Student: The target is the bacterial addiction module toxin RelE: MAWKVEYKQGVLKDVSGLDRQVQRRLKKFIEELSQQDDPRLKGKALRGAERLWRYRVDDYRIVCEILDQTITIYVIRIGHRKDIYL

The starting nanobody, numbered sequentially, is: QVQLQESGGGLVQAGGSLRLSCAASGSTDGIVAMGWYRQAPGKQREFVAISMARGNEYAGSVKGRFTISRDNAKNTVYLQMNSLEPEDTAVYYCNVILVFDDYWGQGTQVTVSA

Tutor: All structures and binding effects here are computed, and none has been tested experimentally.

Student: What does A53R do in CDR2?

Tutor: It is predicted to weaken binding greatly, so the starting design stays. Ala53 rests against the target's Tyr74 and hydrogen-bonds to Glu65 through its backbone. The variant has no reliable placement, perhaps because arginine brings positive charge near the target's Lys8.

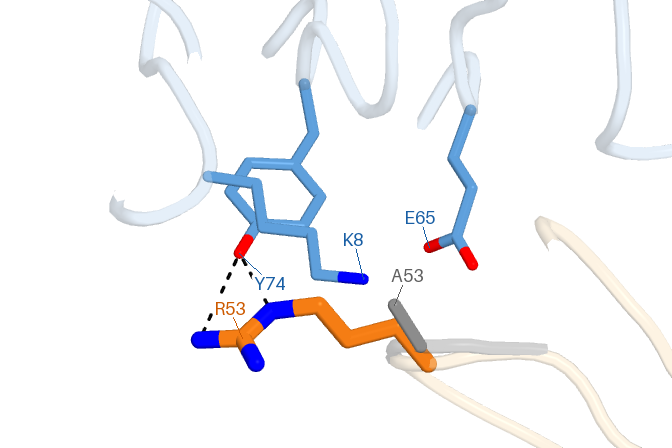
A53R near the target's Lys8, Glu65 and Tyr74, with the old side chain gray, the new one orange and target residues blue. Throughout, dashed lines are the polar contacts of just the one model drawn; the discussion ignores those that don't recur across predictions.

Student: And D102L, in CDR3?

Tutor: That is predicted to be strongly deleterious and is dropped. Asp102 forms a salt bridge with the target's Arg47, which leucine cannot do. That loss may be why the complex becomes uncertain.

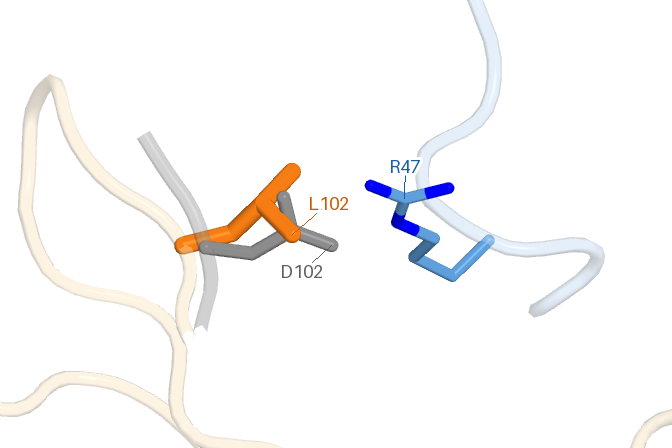
D102L beside the target's Arg47, with the variant overlaid on the earlier pose.

Student: How about M52Q, in CDR2?

Tutor: Binding is predicted to weaken sharply, so methionine stays. It nestles against the target's Arg51, Leu52 and Glu65. Glutamine gives no dependable binding arrangement, suggesting that this spot prefers a nonpolar chain.

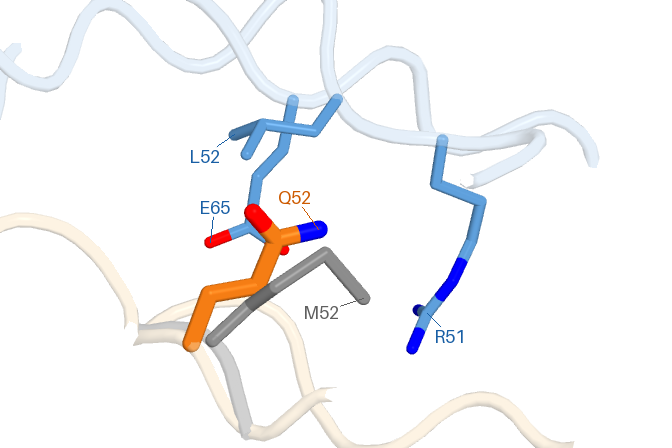
M52Q overlaid on the earlier pose, near the target's Arg51, Leu52 and Glu65.

Student: What about N56Q, in the same loop?

Tutor: It is predicted to be beneficial and gives a new running best. Both residues make a backbone hydrogen bond to the target's Arg51, so the contacts leave the gain unexplained.

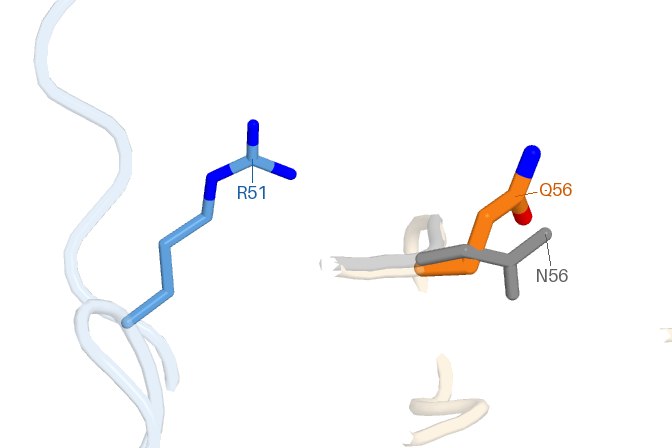
N56Q beside the target's Arg51.

Student: What happens when L98Y is added in CDR3?

Tutor: This mutation is predicted to strengthen binding and joins Gln56 in the running best. Neither leucine nor tyrosine touches the target consistently here. An effect on the loop's shape is possible, but only a guess.

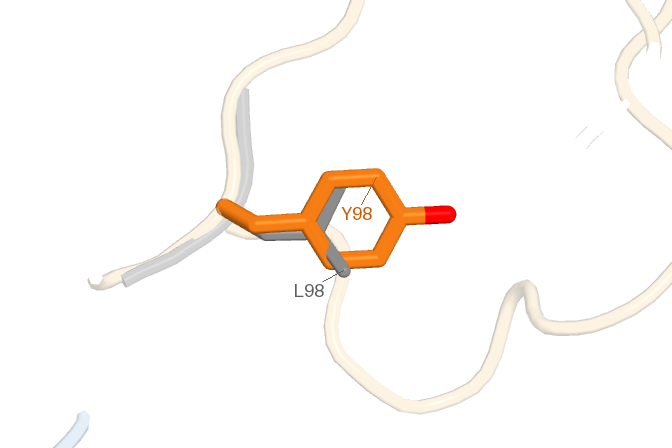
L98Y, with no target residue close enough to draw.

Student: The next round combines R54Y, E57Y and F100E.

Tutor: The set is predicted to be highly deleterious and is discarded. In the running best, Arg54 pairs with the target's Glu6, Glu57 hydrogen-bonds to the backbone of Glu50 and Arg51, and Phe100 lies against Arg61, Gly79 to Arg81, and Ile84. The variant cannot be placed with confidence, and no mutation can be singled out.

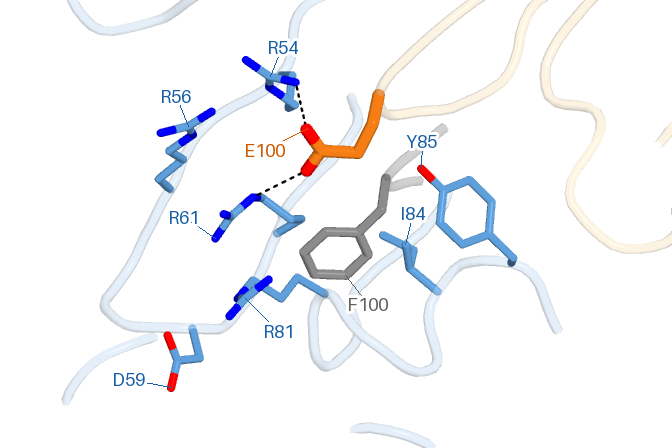
F100E among target residues including Arg61, Arg81 and Ile84.

Student: And D29S, A53D and F100Y together?

Tutor: They are predicted to strengthen binding, and all enter the running best. Ser29 in CDR1 gains a backbone hydrogen bond to the target's Arg77. Asp53 keeps alanine's contacts, adding a salt bridge to Lys8 and a hydrogen bond to Tyr74. Tyr100 retains most of phenylalanine's contacts and adds hydrogen bonds with the target's Arg54, Asp59, Arg61 and Arg81. Any of these could contribute.

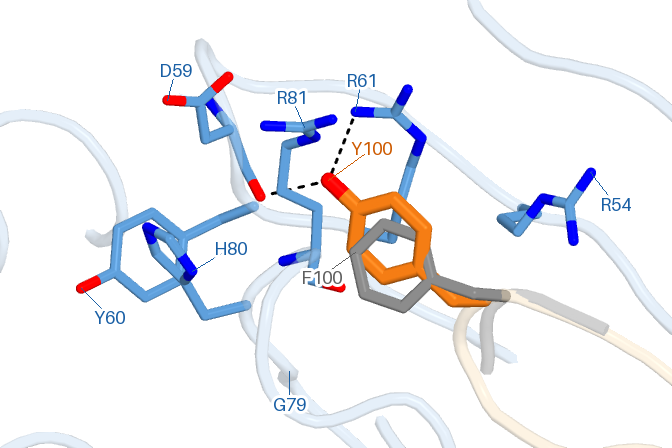
F100Y with target residues including Arg54, Asp59, Arg61 and Arg81.

Student: What comes of I31F, R54N and E57P?

Tutor: A large weakening of binding is predicted, so none is kept. Phe31 gains a backbone hydrogen bond to the target's Arg77, but Asn54 loses the Glu6 salt bridge. Pro57, which has no backbone NH, loses the bonds to Glu50 and Arg51. The binder also shifts, so the cause is hard to assign.

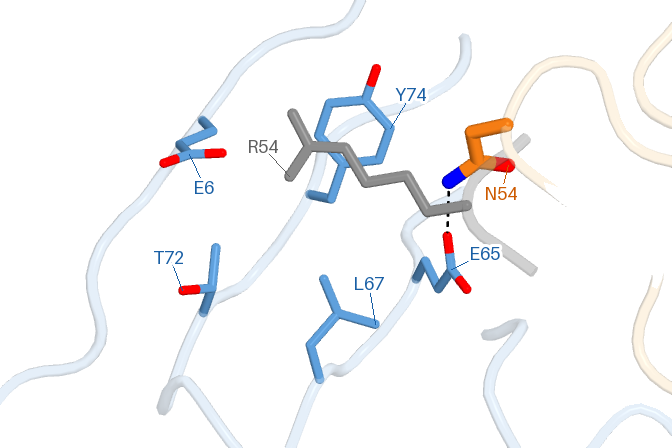
R54N near the target's Glu6, Glu65 and Tyr74.

Student: Suppose Q56N restores the asparagine?

Tutor: That is predicted to be neutral, and Gln56 stays. Asparagine regains a backbone bond to the target's Arg51, which glutamine now only grazes, while Tyr100 loses its bond to Asp59. Glutamine's earlier advantage may depend on the surrounding sequence.

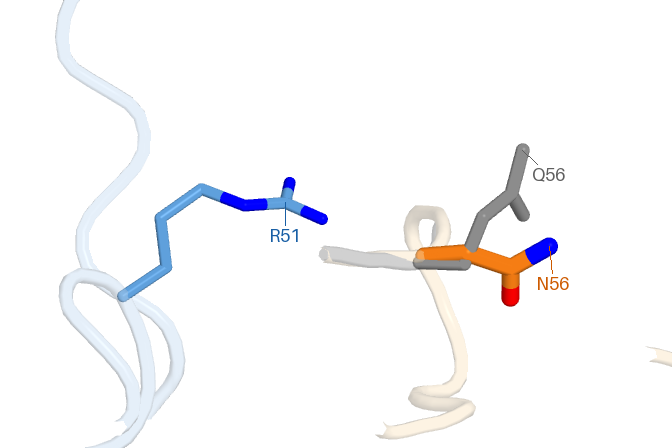
Q56N next to the target's Arg51.

Student: How do D53W and R54L fare?

Tutor: The pair is predicted to be neutral, leaving the running best unchanged. The salt bridges to the target's Lys8 and Glu6 disappear, but Trp53 leans on Lys8 and Ile76, and Leu54 on Glu65, Leu67 and Tyr74. Both keep backbone bonds to Glu65. Nonpolar contact may offset the lost charge pairs, and position 53 apparently has room for bulk.

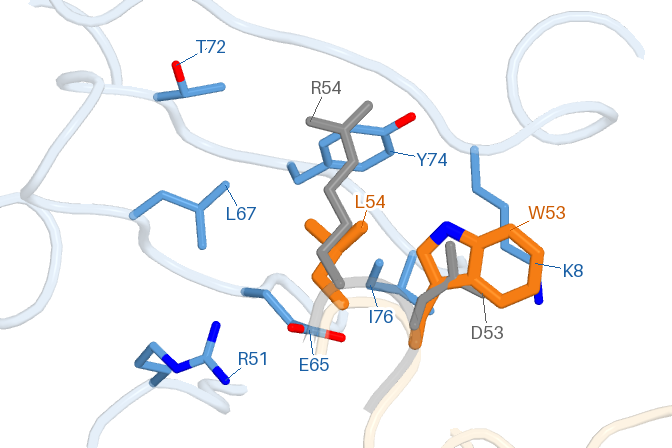
D53W and R54L near the target's Lys8, Glu65, Leu67, Tyr74 and Ile76.

Student: What about G30A, Y98R and D101E?

Tutor: This combination is predicted to be deleterious and is set aside. Tyr98, which by now touches the target's Tyr85, gives way to an arginine bonded to the Leu86 backbone. Ala30 and Glu101 make only faint contact. The binder's Val2 and Ser27 leave Tyr85, and Tyr100 loses its bond to the target's Arg54, though no single mutation can be blamed.

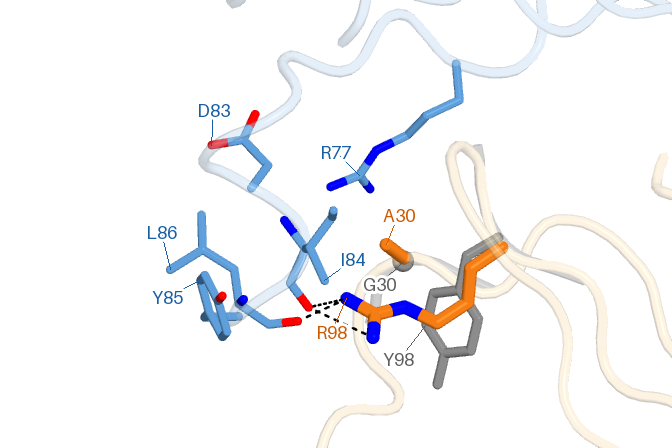
Y98R and G30A near the target's Arg77, Tyr85 and Leu86.

Student: And Y103N, in CDR3?

Tutor: The predicted effect is neutral, and Tyr103 remains. Asparagine gives up tyrosine's contact with the target's Tyr85, and Val2 and Ser27 lose theirs too. Those contacts seem dispensable in this design.

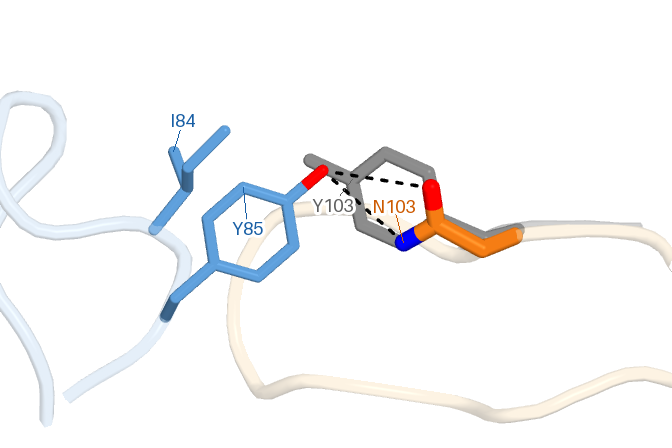
Y103N near the target's Ile84 and Tyr85.

Student: Does Y98F change anything?

Tutor: Binding is predicted to stay about the same, so Tyr98 is retained. Phenylalanine has no lasting contact with the target, and Val2 and Ser27 again leave Tyr85. The hydroxyl appears to matter little at this stage.

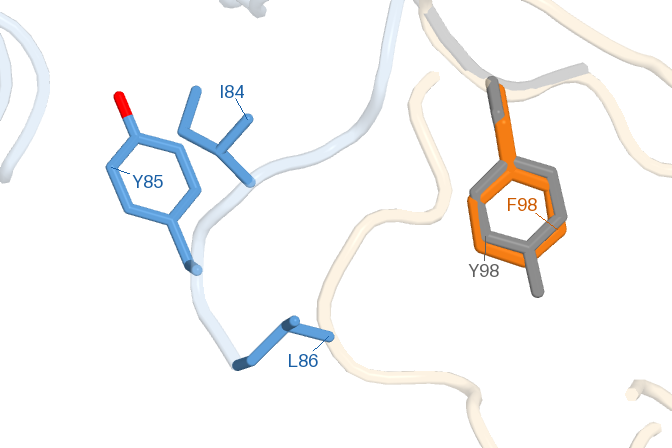
Y98F near the target's Ile84, Tyr85 and Leu86.

Student: What does E57M do in CDR2?

Tutor: It is predicted to weaken binding and is not adopted. Methionine removes a like-charge pairing with the target's Glu50 and touches Ala49 and Arg51. However, it loses glutamate's hydrogen bonds to the backbone of Glu50 and Arg51, which probably outweigh the repulsion.

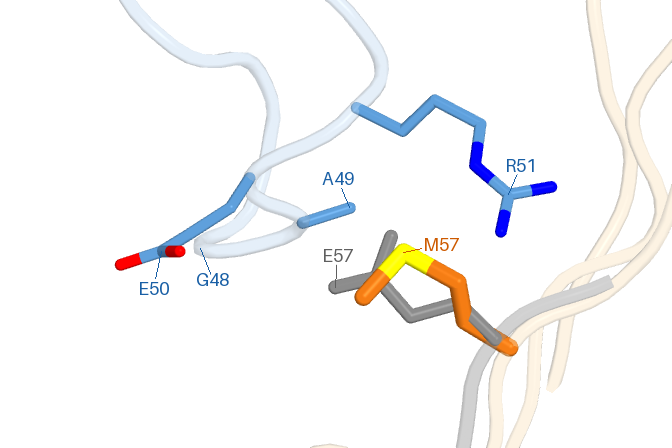
E57M beside the target's Ala49, Glu50 and Arg51.

Student: What about V32I in CDR1 with D101N in CDR3?

Tutor: Together they are predicted to be beneficial, and both join the running best. Ile32 meets the target's Val63, Ile76 and Arg77 as valine does, perhaps filling that space better. Asp101 only brushes the target's Arg54, whereas Asn101 settles against Ile84. Elsewhere, Gly30 bonds to Arg77, Tyr103 bonds to the Ile84 backbone and Ile97 reaches Leu46, while Tyr100 loses its bonds to Asp59 and Arg61. The credit cannot be divided between the mutations.

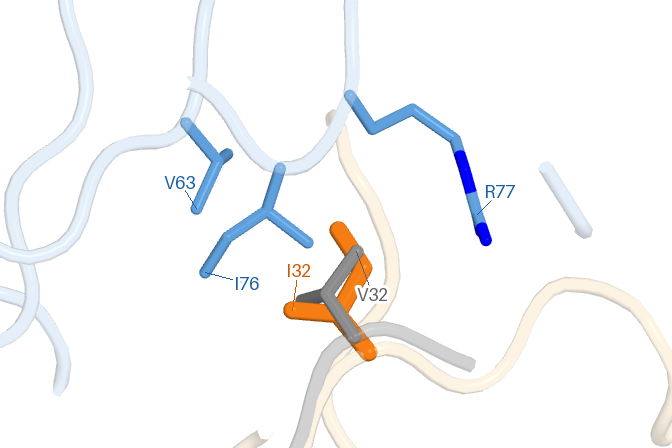
V32I against the target's Val63, Ile76 and Arg77.

Student: And Y98W?

Tutor: That mutation is predicted to be strongly deleterious, so tyrosine stays. Tyr98 now lies against the target's Tyr85 and Leu86, while tryptophan keeps only Leu86. Val2 and Ser27 leave Tyr85, and Gly30 loses its Arg77 bond. Since losing Tyr85 contacts is tolerated in earlier rounds, the bigger ring may be disturbing the neighboring loops.

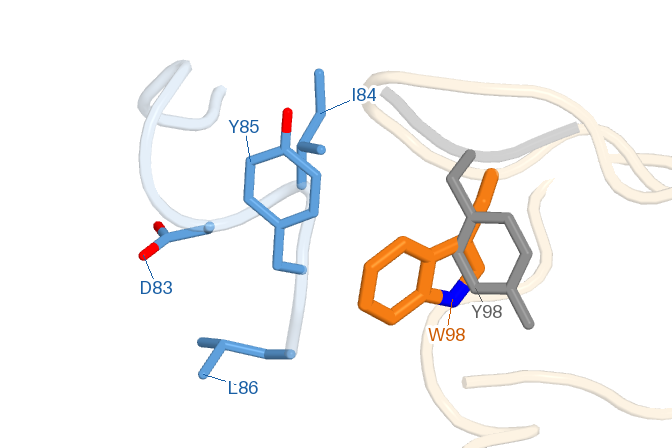
Y98W near the target's Tyr85 and Leu86.

Student: What of S29N, R54K and Y98I?

Tutor: They are predicted to weaken binding substantially and are left out. Asn29, like serine by this stage, hardly reaches the target's Arg77. Lys54 keeps the positive charge yet loses the Glu6 salt bridge and the backbone bond to Arg51. Ile98 loses contact with Tyr85 and Leu86. Their separate effects are unknown.

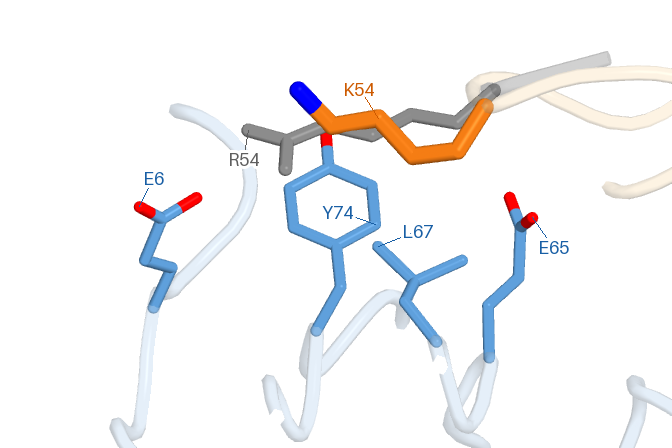
R54K near the target's Glu6, Glu65, Leu67 and Tyr74.

Student: Which design is best overall?

Tutor: The one carrying D29S, V32I, A53D, N56Q, L98Y, F100Y and D101N. It is predicted to bind far more strongly than the start, with a confidently modeled interface: QVQLQESGGGLVQAGGSLRLSCAASGSTSGIIAMGWYRQAPGKQREFVAISMDRGQEYAGSVKGRFTISRDNAKNTVYLQMNSLEPEDTAVYYCNVIYVYNDYWGQGTQVTVSA

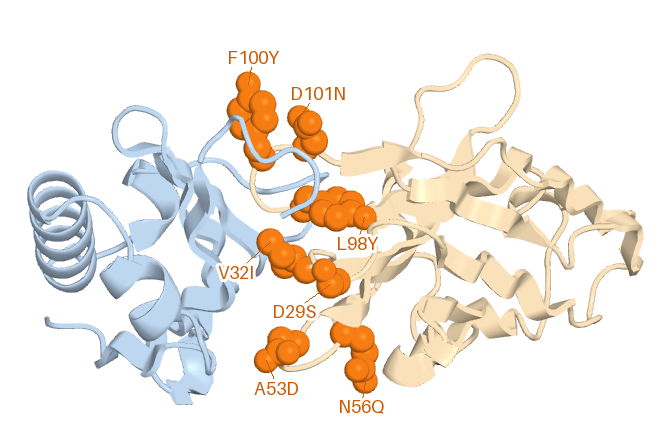
The whole final complex, with the target pale blue, the binder pale orange and side chains that differ from the start as orange spheres.

Student: So what does this target want from a binder?

Tutor: In CDR2, the predictions favor nonpolar Met52 against the target's Arg51, Leu52 and Glu65, and Glu57 bonding to the backbone of Glu50 and Arg51. Asp53 and Arg54 complement the target's Lys8 and Glu6, although tryptophan and leucine together do about as well.

In CDR3, they favor acidic Asp102 at the target's Arg47, which framework Tyr37 and Trp104 also contact, and a tyrosine-sized ring at 98 near Tyr85 and Leu86. Aromatic Tyr100 by Arg61 and Arg81, uncharged Asn101 by Ile84, and nonpolar Ile32 in CDR1 against Val63 and Ile76 also fit, but their support comes from combined mutations.

The predictions argue against glutamine at 52, arginine at 53, tryptophan at 98, and trading the acids at 57 or 102 for nonpolar side chains.